# Mutating a two-helix minibinder against a DUF5615 protein

The starting design is a 65-residue minibinder with two helices, and the model cannot say with confidence where it sits on its target, a DUF5615 domain-containing protein from Saprospirales. Nothing here is measured: all structures and all effects on binding are computed.

Target sequence: MILADENLNFKFVQSLRDEGYPVTTIQDKQLQGISDQMVIEVAQHQSAVVLTEDKDFGELVYAHNLQDTTIIFLRYRKPELEITNKLLLQVVKDYYLKPGKRFITIARGFIRVNEL

Starting design: QSREEIIKALQRIKKRLTNKLDKLDKIIKEMKKQGASEEAIKKLEDEKRKIQKILFKVIIKLLNM

Each variant is built on the best design so far, called the working design, and compared with it. Mutations always belong to the binder, and target residues are marked as such.

## L63D

L63, near the end of helix 2, becomes a negatively charged aspartate. Without a reliable pose, the leucine has no known partners. Modelled with the target, the variant is seemingly a weaker binder. Its placement is also uncertain, so contacts cannot explain the result, and the starting design stays.

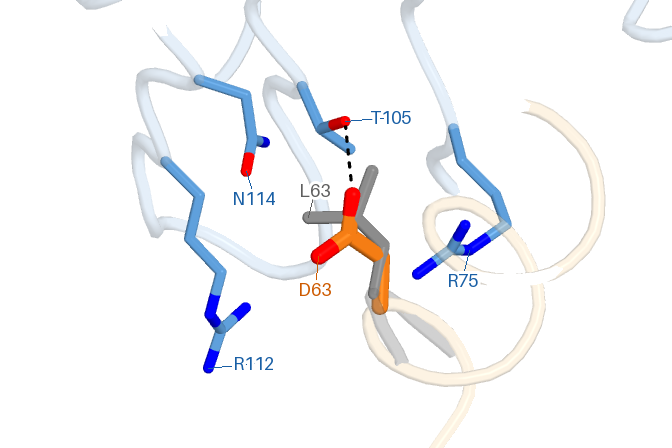
L63D with the old binder laid onto the new pose, showing the old side chain in gray, the new one in orange and target R75, T105, R112 and N114 in blue. Dashes in these pictures mark polar contacts in a single prediction; the description keeps to bonds found in a majority of the models.

## Q11T

Q11 in helix 1, also without assignable contacts, becomes threonine. The prediction is greatly improved binding, and this variant becomes the working design. The binder now takes a defined position, with T11 resting against target Q30. A short, branched side chain may fit beside this loop better than a long, flexible one, though that contact hardly explains so large a gain.

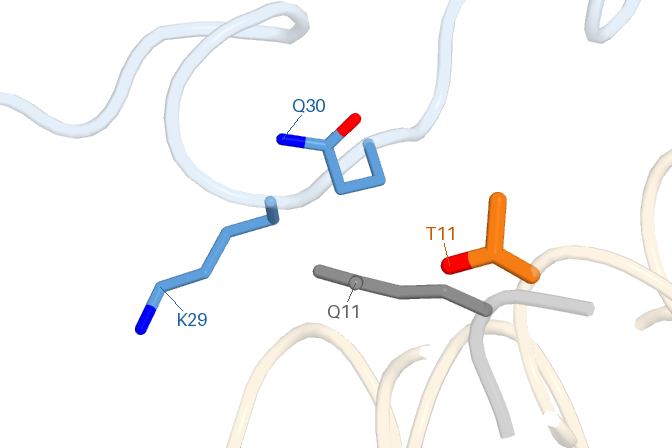
Q11T beside target K29 and Q30.

## F56Y

F56 in helix 2 lies against M38, E41, V42 and H45 on a target helix, and tyrosine adds a hydroxyl to its ring. Predicted target engagement falls far below that of the working design. The binder loses its defined position, suggesting that the site cannot accommodate extra length or polarity at the ring's tip.

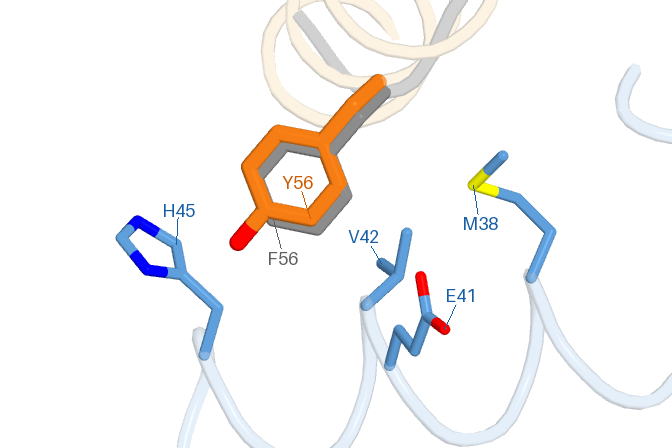
F56Y with target M38, E41, V42 and H45.

## I60N

I60, a helical turn beyond F56, contacts target V42, H45 and Q46. With asparagine in its place, the binder's modelled hold is far looser, and no reliable pose emerges. A polar amide is probably a poor substitute for a hydrocarbon side chain covering the target's valine.

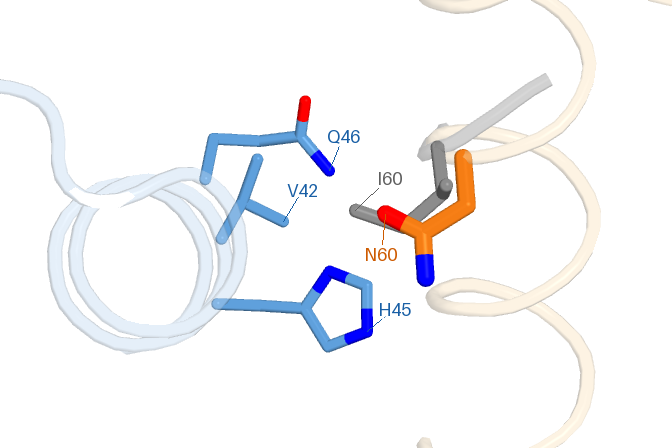
I60N laid onto the earlier design's pose, with target V42, H45 and Q46.

## L55K and N64K

Lysines replace two helix 2 residues: L55, which leans on target M38, and N64, which grazes target Q46. In the model, this variant is a much weaker binder with no settled placement. A charge beside the nonpolar methionine may be costly, but the two mutations cannot be judged separately.

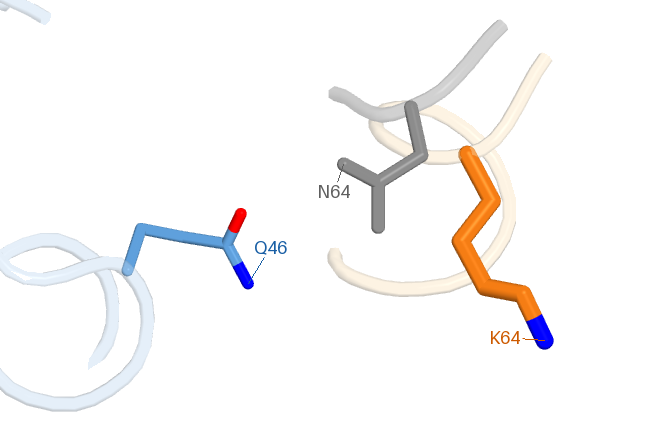
N64K laid onto the earlier design's pose, next to target Q46.

## K14N and L63D

K14 in helix 1 hydrogen-bonds to the backbone of target Q30 and Q32 and lies along target L31 and I34. L63 contacts target K29, L31 and V42, and its backbone hydrogen-bonds to that lysine. With asparagine at 14 and aspartate at 63, the forecast is far poorer binding, and the pose becomes uncertain. Asparagine may be too short to reach the loop, while aspartate would bring charge to a largely nonpolar patch.

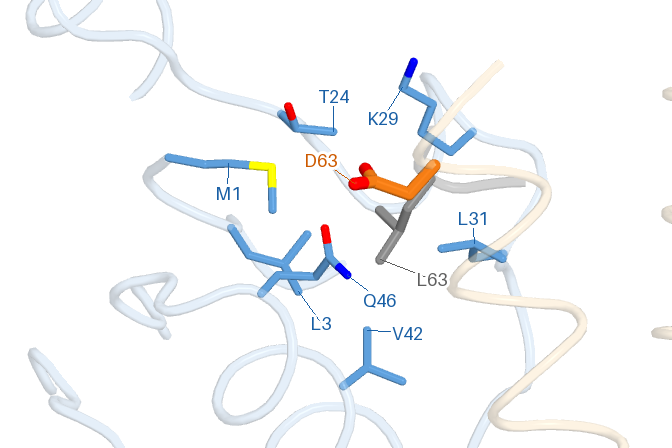
L63D laid onto the earlier design's pose, amid target M1, L3, T24, K29, L31, V42 and Q46.

## R3Y and F56L

R3 in helix 1, which has no lasting target contact, becomes tyrosine, while F56 trades its ring on the target helix for leucine. Computed engagement is sharply reduced. Y3 finds no steady partner, and L56 keeps target M38 and V42 but loses E41 and H45. That smaller footprint is the likelier cause, hinting that position 56 needs reach as well as hydrophobicity.

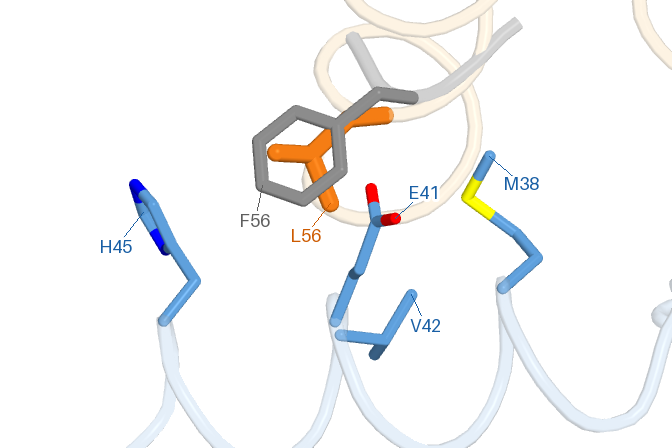
F56L facing target M38, E41, V42 and H45.

## L63N

L63, nestled against target K29, L31 and V42, becomes asparagine, which is similar in size but polar. The predicted grip is much looser, and the model no longer places the binder reliably. Since asparagine is neutral, polarity even without charge appears to suit this patch poorly.

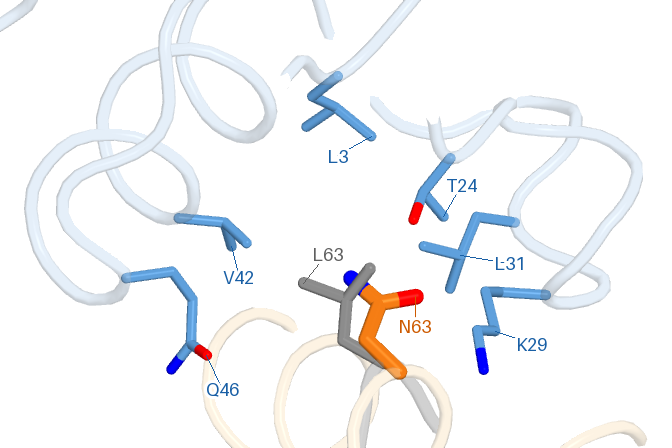
L63N laid onto the earlier design's pose, with target L3, T24, K29, L31, V42 and Q46.

## T11I, F56Y and L62Y

T11, on target Q30, becomes isoleucine. Tyrosines replace F56, on the target helix, and L62, which meets target L31 from helix 2. The modelled variant appears to bind far more weakly and has no dependable pose. F56Y alone has a similar effect, so little can be learned about the other two mutations.

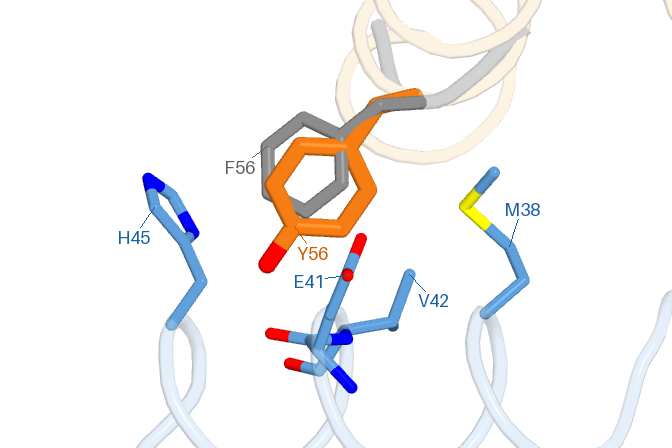
F56Y from this combination, laid onto the earlier design's pose by target M38, E41, V42 and H45.

## L55Y, F56I and L62W

Aromatic rings replace L55, on target M38, and L62, on target L31, while F56 gives up its ring on the target helix for isoleucine. The computed result is much poorer binding, with the placement unresolved. The larger residues may crowd the interface while isoleucine underfills the space at 56, although no single cause is isolated.

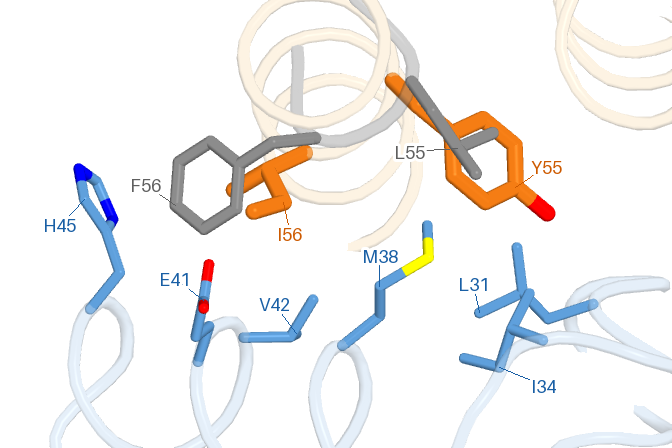
F56I and L55Y with target L31, I34, M38, E41, V42 and H45.

## K15R and I59V

K15 in helix 1, with no steady partner on the target, becomes arginine. I59 in helix 2, touching target L31, I34, M38 and V42, shrinks to valine. Predicted engagement improves, and both mutations join Q11T in the working design.

R15 makes no lasting contact either, while V59 lets go of target M38 and keeps its other partners. Removing a carbon may let neighbouring side chains settle more comfortably, or arginine may favor the helix. The contacts do not decide between these ideas.

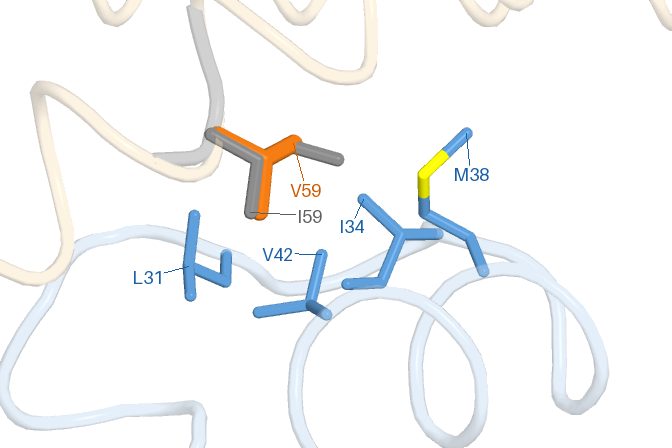
I59V among target L31, I34, M38 and V42.

## T18V, D22Q and Q52N

In helix 1, T18 brushes target G33 and D22 has no stable contact. In helix 2, Q52 only just reaches target M38. With valine, glutamine and asparagine in these respective places, the modelled hold is tighter, and all three are carried forward.

V18 now sits against target G33 and N52 against target M38, although binder K14 loses touch with target I34. Valine swaps threonine's hydroxyl for a methyl group, which may suit the exposed glycine, and glutamine generally favors helices more than aspartate does. The gain belongs to the set as a whole.

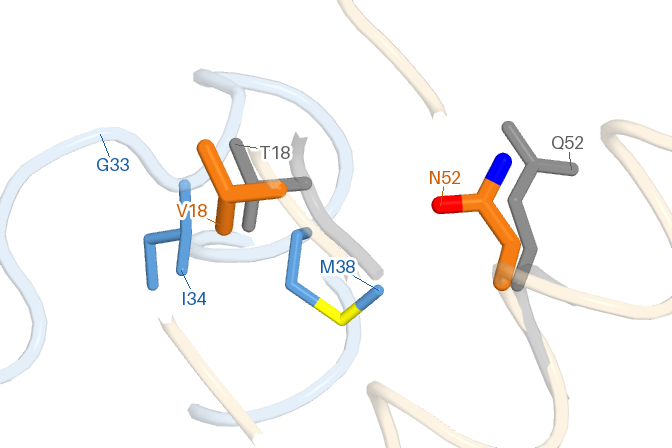
T18V and Q52N with target G33, I34 and M38.

## F56Q

F56, still spanning target M38, E41, V42 and H45, becomes glutamine. The variant comes out of modelling as a weaker binder. Q56 retains only target M38, and binder I60 slips away from target Q46. A flexible amide presumably cannot supply the ring's broad nonpolar face.

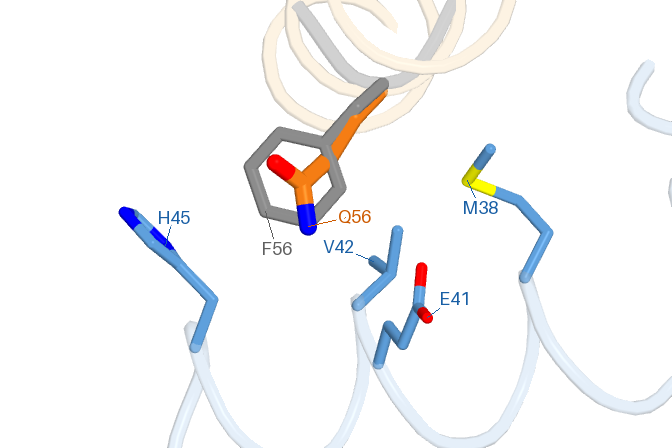
F56Q beside target M38, E41, V42 and H45.

## K26R and K57P

K26 in helix 1 becomes arginine and K57 in helix 2 becomes proline. Neither lysine steadily touches the target. Binding is predicted to be about the same, so the working design stays.

The new residues also lack steady contacts, while binder L63 shifts from target V42 toward target M1 and Q46. Proline usually disrupts helices, and the contacts do not explain why it is tolerated here.

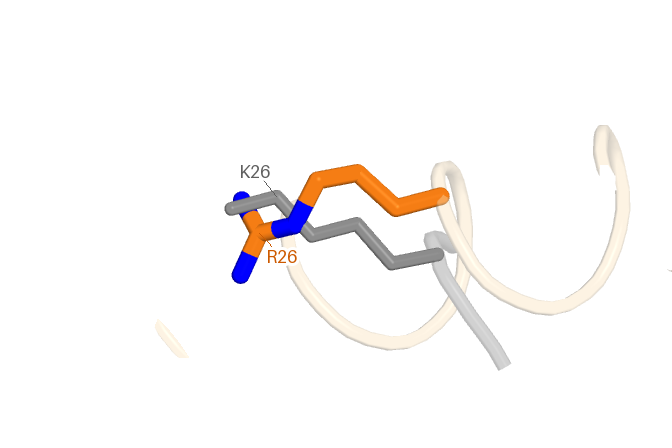
K26R, with no target residue near enough to be drawn.

## L63A and N64T

In the working design, L63 rests on target K29, L31 and V42, and N64 now hydrogen-bonds to target Q46. Changing them to alanine and threonine reduces computed engagement. Both new residues merely skim those partners, while binder N52 loses target M38 and binder I60 loses target Q46. Lost bulk, the lost hydrogen bond or both may loosen this end of the helix.

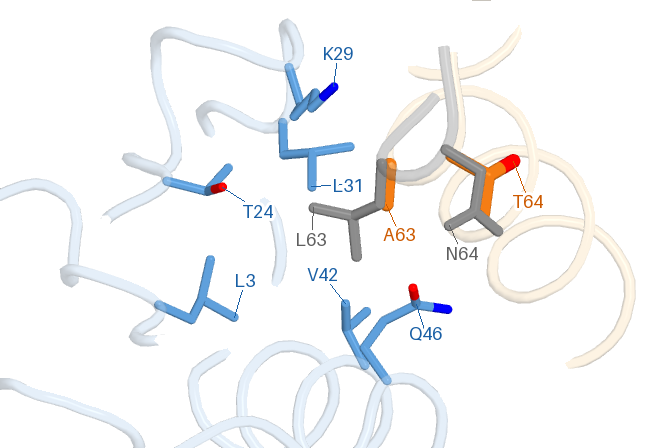
L63A and N64T with target L3, T24, K29, L31, V42 and Q46.

## N19G, M31L and I54V

Binder N19 and M31 in helix 1 and I54 in helix 2, all without persistent target contacts, become glycine, leucine and valine. The expected hold is neither appreciably tighter nor looser, and the mutations are not kept. The replacements do not engage the target either, which probably accounts for the result.

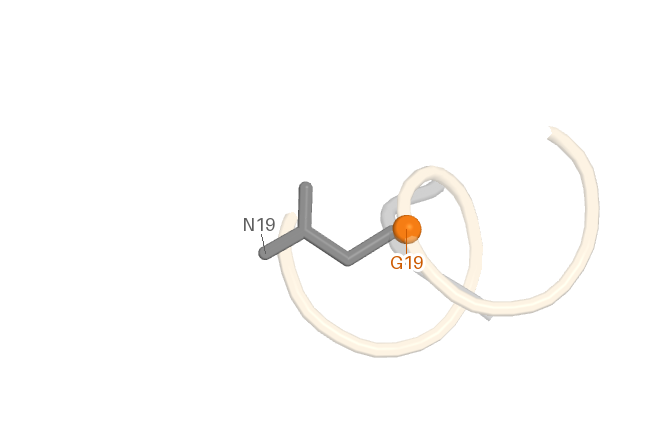
N19G, with no target residue within drawing range.

## R15Q, V18Y and L63Q

Glutamine replaces both R15, which has no steady contact, and L63, which meets target K29, L31 and V42. V18, on target G33, becomes tyrosine. The model portrays a far weaker binder that it cannot position with confidence. A polar residue at 63 echoes L63N, though a bulky tyrosine pressed against the loop could also contribute.

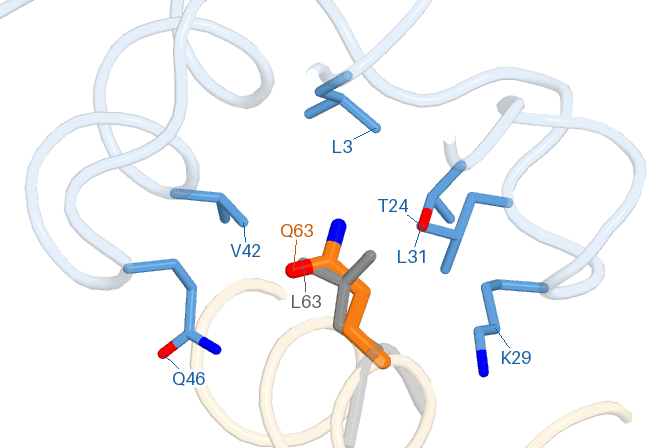
L63Q laid onto the earlier design's pose, among target L3, T24, K29, L31, V42 and Q46.

## T11L, F56T and I60A

T11, beside target Q30, becomes leucine. F56 and I60, which together cover the target helix from M38 to Q46, become threonine and alanine. The upshot is far poorer predicted binding.

L11 still meets target Q30, but T56 keeps only target V42, and A60 retains target H45 and Q46 without V42. Binder V18 leaves target G33, while binder L63 picks up target L3. Shrinking two neighbouring interface residues plausibly removes too much packing.

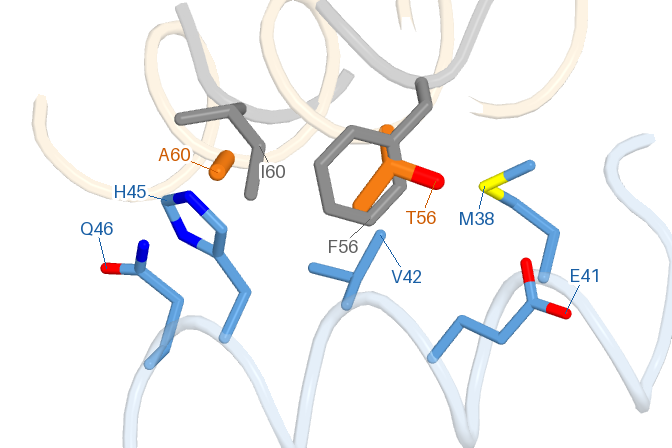
F56T and I60A opposite target M38, E41, V42, H45 and Q46.

## N52Q and F56E

N52, on target M38, returns to glutamine, and F56, on target M38, E41, V42 and H45, becomes glutamate. Modelled engagement drops steeply, leaving no trustworthy pose. Glutamate removes the ring and would put a negative charge near target E41, making it the likelier cause, since earlier designs dock with Q52.

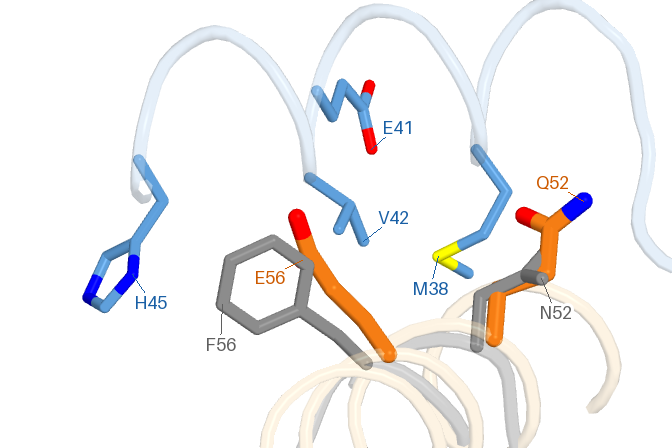
F56E and N52Q laid onto the earlier design's pose, with target M38, E41, V42 and H45.

## The resulting design

The best design carries Q11T, K15R, T18V, D22Q, Q52N and I59V. It is predicted to bind far better than the start, and its interface is modelled with confidence.

Final sequence: QSREEIIKALTRIKRRLVNKLQKLDKIIKEMKKQGASEEAIKKLEDEKRKINKILFKVVIKLLNM

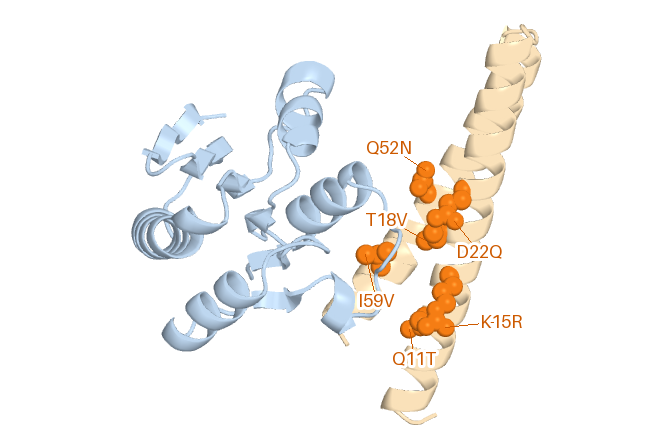
The whole final complex, with the target in pale blue, the binder in pale orange and side chains that differ from the start as orange spheres.

## What this target wants from a binder

The predictions favor a nonpolar face on helix 2, made of L55, F56, V59, I60, L62 and L63, covering target L31, I34, M38 and V42 and reaching H45. Single mutations give the clearest support to phenylalanine at 56 and to sizeable aliphatic residues at 60 and 63, here isoleucine and leucine. Position 59 accepts the smaller valine. At the edges, N52 rests on target M38 and N64 hydrogen-bonds to target Q46.

Helix 1 follows the target loop from Q30 to G33. The predictions favor compact threonine over glutamine at 11. The best model also uses a long hydrogen-bond donor, K14, to reach the loop backbone and a small nonpolar residue, V18, against the glycine, although neither position is tested alone.

The predictions argue against polar, charged or much smaller residues at 56, 60 and 63, and even against tyrosine at 56. Lysine at 55 or 64 and large rings at 18, 55 or 62 are suspect, but only on the evidence of combined mutations. Variants that change only residues without target contacts leave predicted binding about the same.